# Mutating a minibinder against proteasome subunit beta type-3

The starting design is a 79-residue minibinder that lays two helices against proteasome subunit beta type-3 from flowering plants.

Target: MSIFEYNGSAVVAMVGKNCFAIASDRRLGVQLQTVATDFQRVFKIHDKLYIGLSGLATDAQTLYQRLVFRHKLYQLREERDMKPQTFASLVSALLYEKRFGPYFCQPVIAGLGEDNEPFICTMDCIGAKELAKDFVVSGTASESLYGACESMYKPNMEPEELFETISQALQSSVDRDCLSGWGGFVLLVTPTEVKECVIKGRMD

Starting design: DHLLRRAIRRMERLNRRNERINARLARYYGRRERENAGDMKRVAEIEKERLDDMIYHENAAFRQLDQAIADYKAAKRAQ

A model of the two together, with the target as the first chain:
Amino acid sequence: MSIFEYNGSAVVAMVGKNCFAIASDRRLGVQLQTVATDFQRVFKIHDKLYIGLSGLATDAQTLYQRLVFRHKLYQLREERDMKPQTFASLVSALLYEKRFGPYFCQPVIAGLGEDNEPFICTMDCIGAKELAKDFVVSGTASESLYGACESMYKPNMEPEELFETISQALQSSVDRDCLSGWGGFVLLVTPTEVKECVIKGRMD
Amino acid sequence: DHLLRRAIRRMERLNRRNERINARLARYYGRRERENAGDMKRVAEIEKERLDDMIYHENAAFRQLDQAIADYKAAKRAQ
Repeated sequence: MSIFEYNGSAVVAMVGKNCFAIASDRRLGVQLQTVATDFQRVFKIHDKLYIGLSGLATDAQTLYQRLVFRHKLYQLREERDMKPQTFASLVSALLYEKRFGPYFCQPVIAGLGEDNEPFICTMDCIGAKELAKDFVVSGTASESLYGACESMYKPNMEPEELFETISQALQSSVDRDCLSGWGGFVLLVTPTEVKECVIKGRMD
Repeated sequence: DHLLRRAIRRMERLNRRNERINARLARYYGRRERENAGDMKRVAEIEKERLDDMIYHENAAFRQLDQAIADYKAAKRAQ
């Protein structure tokens, strides 16, 4: 079992028409032992920008702290929010800084840029960016997530359809991964609203 | 300004502390994975408590930083 599988995780982001969605499972494990089912992996950077962090939970939390700290200083100095592309470059730089002893996590970035243009991006643990126009995935369920997204995704989805699509993709994929699941968290962001939902797992 | 600089230094110190701890834990996780024996439930509970402690201290430092930023902005507007 690799260090990327130690805690387990599933993260996915999708773009729609002037909106995005980002979702994760809620399991925190130590190898096969589940220790929490309400674990947060999707974090707010600002009103139109979110990050999902898969991989080793302690590294993810430390990276999250650094990113929020750097963003708060940026907001103070520049008197504006970072654009998604700028934030993605910051994440990439922080990961690359540690390339010889990396944070063992693989982030997913989702946000709205200029004119509410949706942006999504994922990275490996040393900051190599992968940009996509439709969806990005990470975590122990990533192969199943990718397959579900390929099957279900349609371009230019309206917010309601996007929310349903990402929810179904997450649920179907975590059901096939013993290291992720136990419910999910789904977030939809449009120019005027943020909608979130906790999906309860059937963990009888 | 002084309160803001203090809050920033707290965040920086916390980050360095967490990185040192995480580096030691990563080596421990690698060794324990190979030795995978013993009471995994107790180990898992201890690791959960350590993560919760990290989150608690990070949130406390952010509250101090947020307050210091708000005070700094209010002072600048009053001038």

The binder's first helix runs from I8, against target F69 and L73, to Y29 and E33 near the target's N terminus. Its second helix places L51 among target L28, F39, A57 and T58, then follows a target helix from Q61 to L76.

All structures and binding effects here are computed, not measured. Each design is compared with the reference, the best design so far, and mutated positions are the binder's.

## F to W at position 62

Predicted affinity is far lower with F to W at position 62, so the starting design remains the reference. Both rings pack against target Q65, V68, F69 and K72, but binder M11 loses its backbone hydrogen bond to target Q65. The larger indole may crowd this part of the interface.

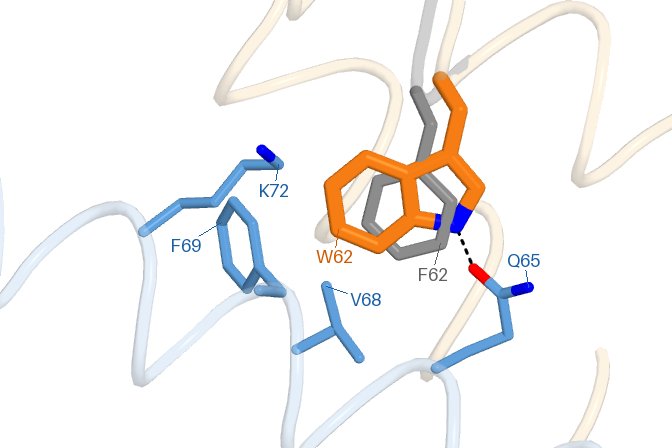
F to W at position 62 beside target Q65, V68, F69 and K72, with the old side chain gray, the new one orange and target residues blue. Here and below, any dashes link polar atoms that lie close in one sampled model; a bond that most other predictions lack is treated as absent in the text.

## M to E at position 40

M to E at position 40 is computed to be favorable and becomes the reference. Methionine only grazes target V30, Q31 and Q33, glutamate grazes just Q33, and binder N15 loses its hydrogen bond to target Q65. These contacts do not explain the gain.

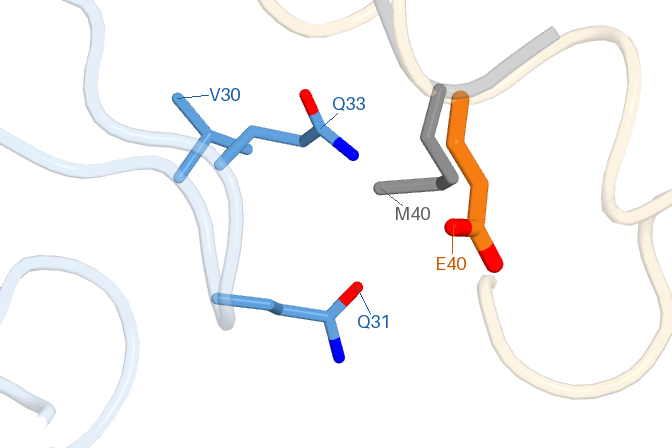
M to E at position 40, with target V30, Q31 and Q33.

## A to S at position 44

Changing A to S at position 44 leaves predicted affinity about the same, and alanine stays. Either small side chain rests on target V30, and the added hydroxyl finds no partner on the target.

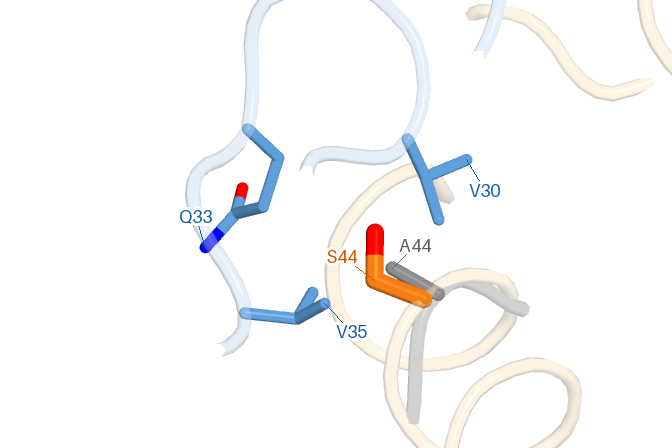
A to S at position 44, with target V30, Q33 and V35.

## E to N at position 58

E to N at position 58 is computed to be neutral and is not adopted. The shorter asparagine still touches target Q65 but gives up glutamate's hydrogen bond and packing with Q61. Binder F62 trades target F69 and K72 for Y64, while binder N18 and L25 settle against target T62 and T58, respectively. Gains and losses may cancel.

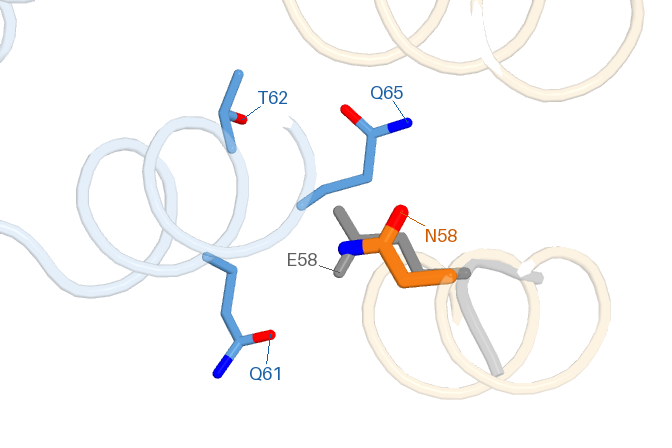
E to N at position 58, with target Q61, T62 and Q65.

## L to V at position 25

With L to V at position 25, predicted affinity is lower, and leucine is retained. Leucine brushes target T58, whereas valine makes no lasting contact. Valine's shorter reach or weaker preference for helices could be responsible.

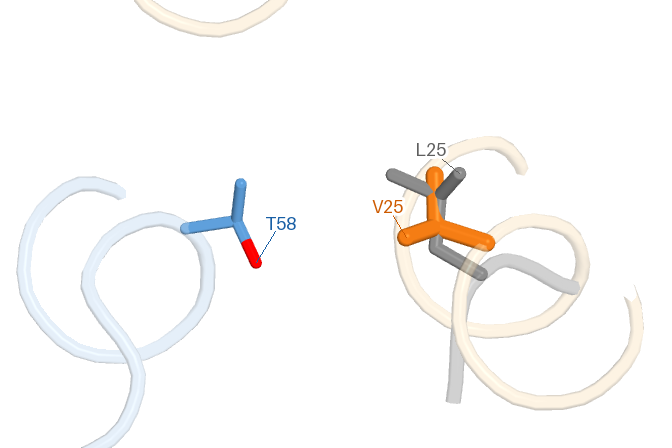
L to V at position 25, with target T58.

## Y to L at position 72

The mutation Y to L at position 72 is computed to be unfavorable and is dropped. Leucine packs on target L76 as tyrosine does. Binder K73 loses its own contact with L76, although binder N15 regains its hydrogen bond to target Q65. A hydrophobic contact alone apparently does not replace tyrosine.

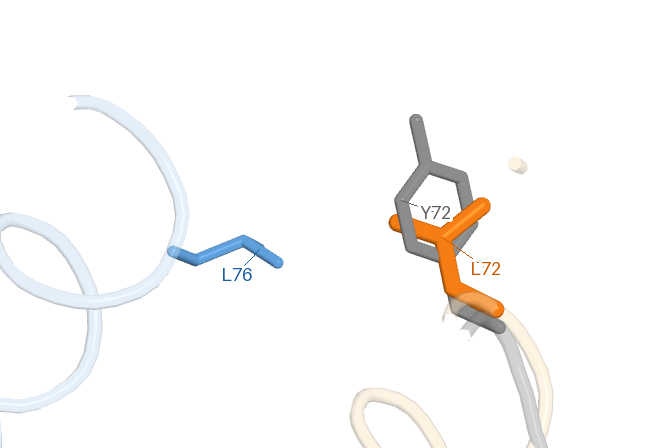
Y to L at position 72, with target L76.

## D to L at position 66

D to L at position 66 gives far lower predicted affinity, and the reference stands. Aspartate forms a salt bridge with target K72, which leucine cannot do. The variant cannot be placed reliably on the target, so its contacts are unknown, but the lost charge pair is a plausible cause.

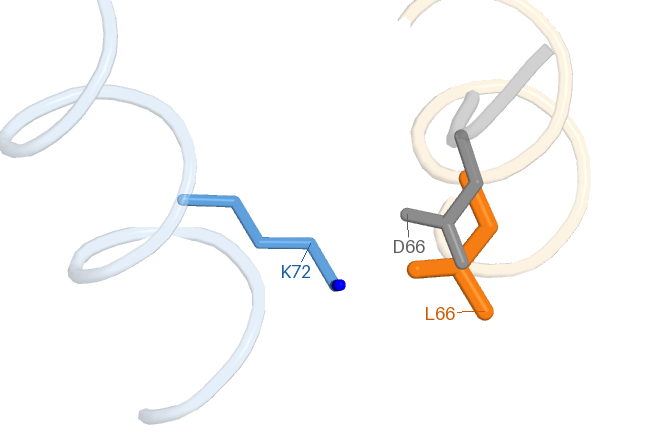
D to L at position 66, laid onto the reference's pose, with target K72.

## I to W at position 55

For I to W at position 55, predicted affinity is lower, so isoleucine remains. Tryptophan keeps the contact with target Q61 and adds Y64, and the backbone of binder L51 gains a hydrogen bond to Q61. However, binder E47 and E58 lose their hydrogen bonds to target Y6 and Q61, respectively. The extra bulk seems to disturb the helix's fit.

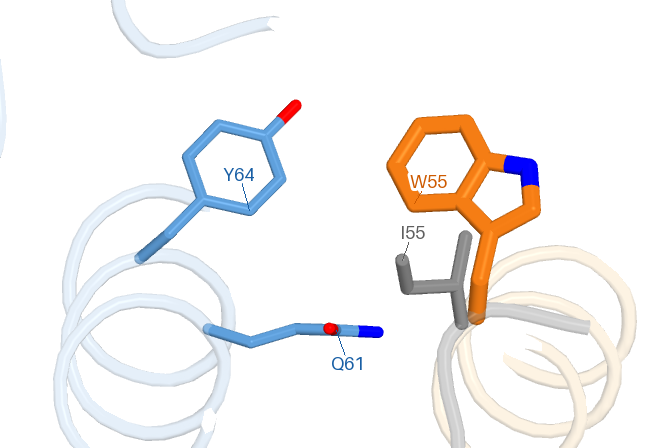
I to W at position 55, with target Q61 and Y64.

## Y to I at position 29

Replacing Y with I at position 29 is computed to be unfavorable and is not carried forward. Tyrosine lies against target Y6 and L56, while isoleucine keeps Y6 and exchanges L56 for I3. A flat ring may suit this surface better than a branched chain.

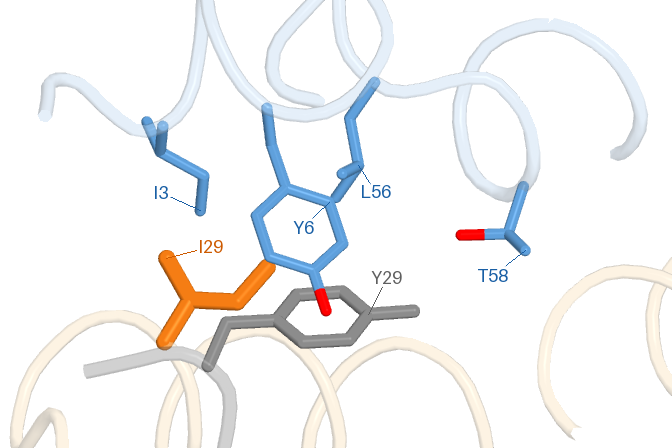
Y to I at position 29, with target I3, Y6, L56 and T58.

## Y to H at position 72

Predicted affinity is essentially unchanged by Y to H at position 72, and tyrosine stays. Histidine hardly reaches target L76, yet it is tolerated where leucine, which packs there, is not. Ring character may matter more than that contact.

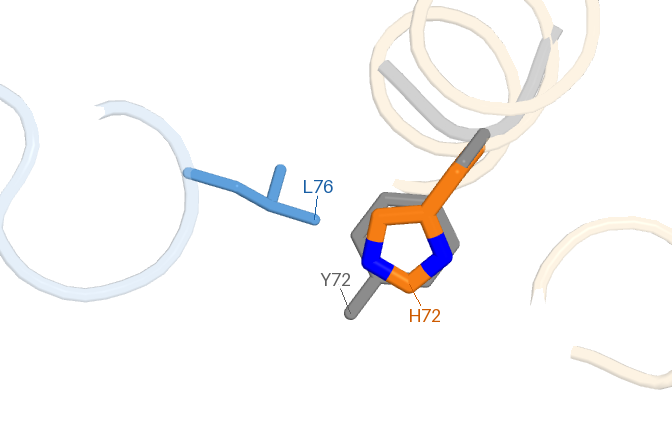
Y to H at position 72, with target L76.

## L to S at position 51

L to S at position 51 is computed to be strongly unfavorable and is discarded. Leucine sits among target L28, F39, A57 and T58, and the small, polar serine holds none of them. Binder E47 also stops packing on target Y6 and V30, and binder M11 loses its hydrogen bond to target Q65. This suggests that leucine is a hydrophobic anchor.

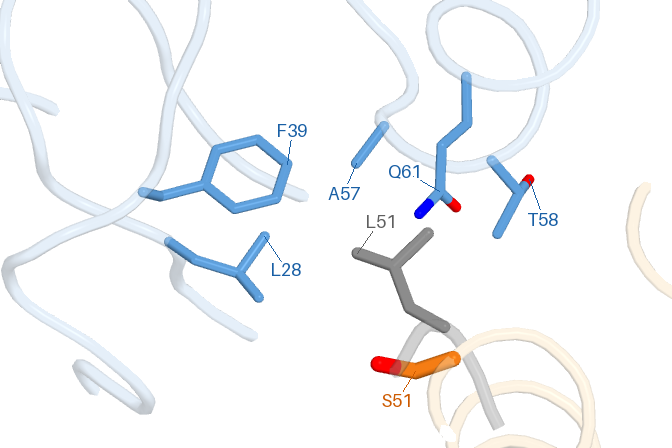
L to S at position 51, with target L28, F39, A57, T58 and Q61.

## E to F at position 47

With E to F at position 47, predicted affinity is higher, and this design becomes the reference. Glutamate hydrogen-bonds to target Y6 and packs on Y6 and V30. Phenylalanine forfeits the bond but keeps that packing and extends it to N7, A57 and T58, while binder Y29 picks up target I3. Covering more of the surface beside binder L51 probably outweighs the lost bond.

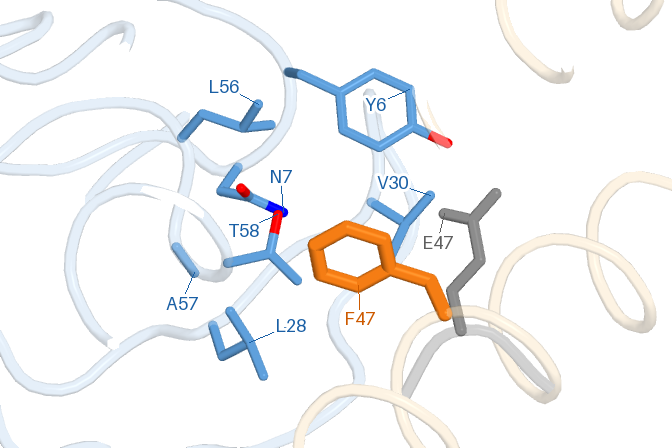
E to F at position 47, with target Y6, N7, L28, V30, L56, A57 and T58.

## Y to F at position 29

Y to F at position 29 leaves predicted affinity about level, and the reference is unchanged. The ring stays on target Y6 but leaves I3, and binder A44 loses target Q33. Together with the isoleucine result, this suggests that the ring matters more than its hydroxyl.

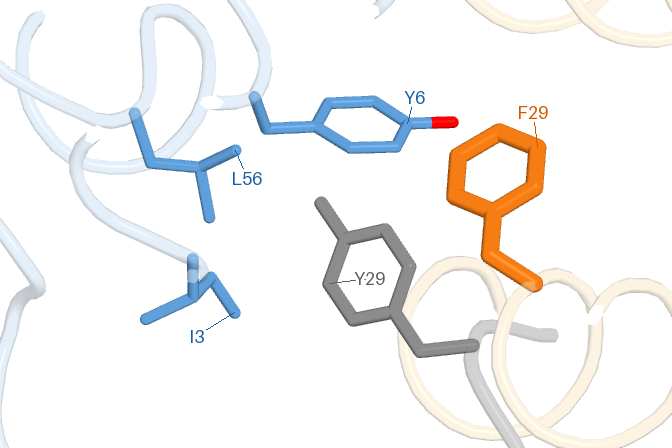
Y to F at position 29, with target I3, Y6 and L56.

## A to F at position 61

Predicted affinity is far higher with A to F at position 61, making this the new reference. Alanine has no stable contact with the target, whereas phenylalanine packs on target F69. Binder I8, M11 and E12 leave F69, with I8 gaining target R77 and M11 gaining K72 and L73. The benefit may come from both the aromatic pairing and the repacking of the first helix.

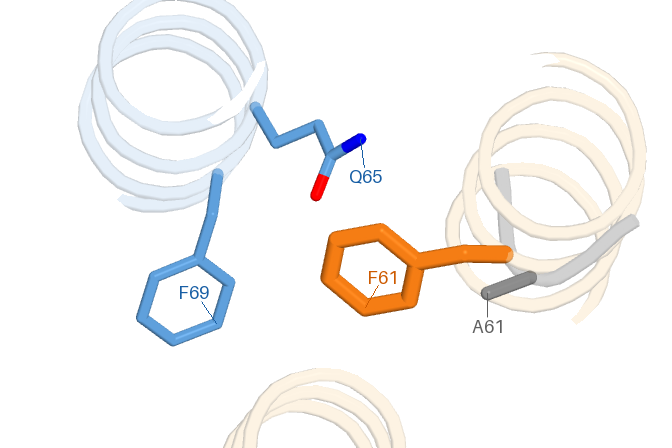
A to F at position 61, with target Q65 and F69.

## Y to E at position 72

Y to E at position 72 is computed to be highly unfavorable, and tyrosine is kept. Glutamate only skims target L76, and the pose shifts: binder I8 and M11 return to target F69, giving up I8's contacts with L73 and R77 and M11's with K72. Since histidine tolerates a similarly faint contact, the added charge or missing ring is the likelier cause.

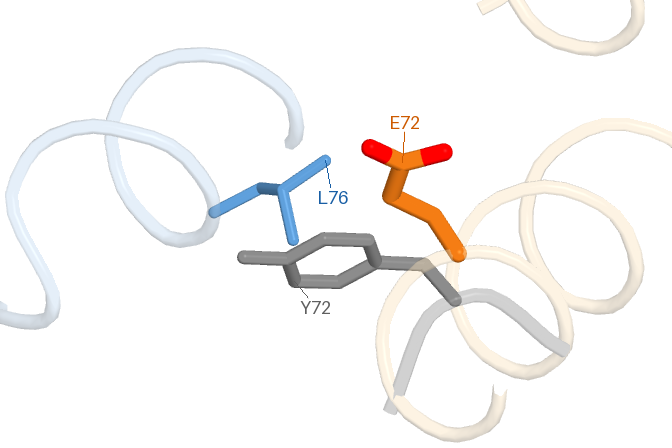
Y to E at position 72, with target L76.

## K to M at position 48

The computed effect of K to M at position 48 is negligible, so lysine stays. Lysine packs on target V35 and A36, methionine on L28 instead, and binder A44 loses target Q33. One nonpolar contact surface seems to substitute for another.

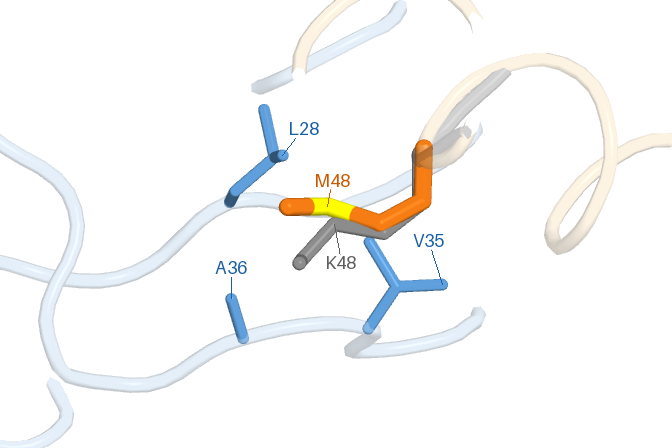
K to M at position 48, with target L28, V35 and A36.

## What this target wants from a binder

The best design carries M to E at position 40, E to F at position 47 and A to F at position 61. Its interface is confidently modelled, and its predicted affinity is far higher than the starting design's.

Final design: DHLLRRAIRRMERLNRRNERINARLARYYGRRERENAGDEKRVAEIFKERLDDMIYHENAFFRQLDQAIADYKAAKRAQ

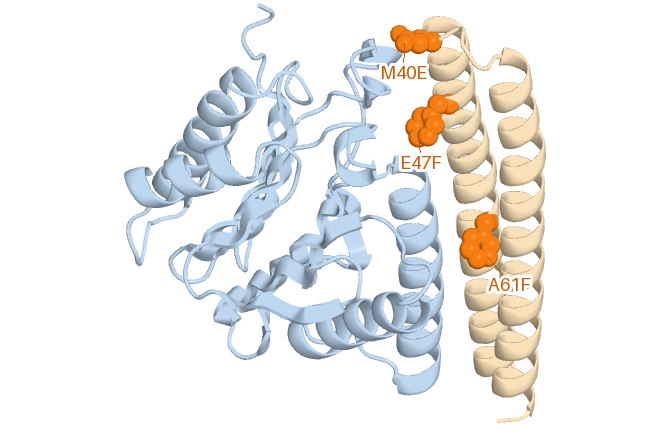
The final complex, with the target pale blue, the binder pale orange and side chains that differ from the start as orange spheres.

The predictions favor hydrophobic side chains in two regions. In one, binder L51 and F47 cover the patch formed by target Y6, L28, V30, F39, A57 and T58. In the other, binder F61 meets target F69, with F62 alongside on Y64, Q65 and V68. They also favor aspartate at binder position 66, opposite target K72, and a ring at positions 29 and 72. Glutamate is preferred to methionine at 40 for unclear reasons, while positions 44, 48 and 58 tolerate the alternatives tried.

The changes predicted to weaken binding, and so to avoid, are tryptophan at binder position 55 or 62, valine at 25, isoleucine at 29, serine at 51, leucine at 66, and leucine or glutamate at 72.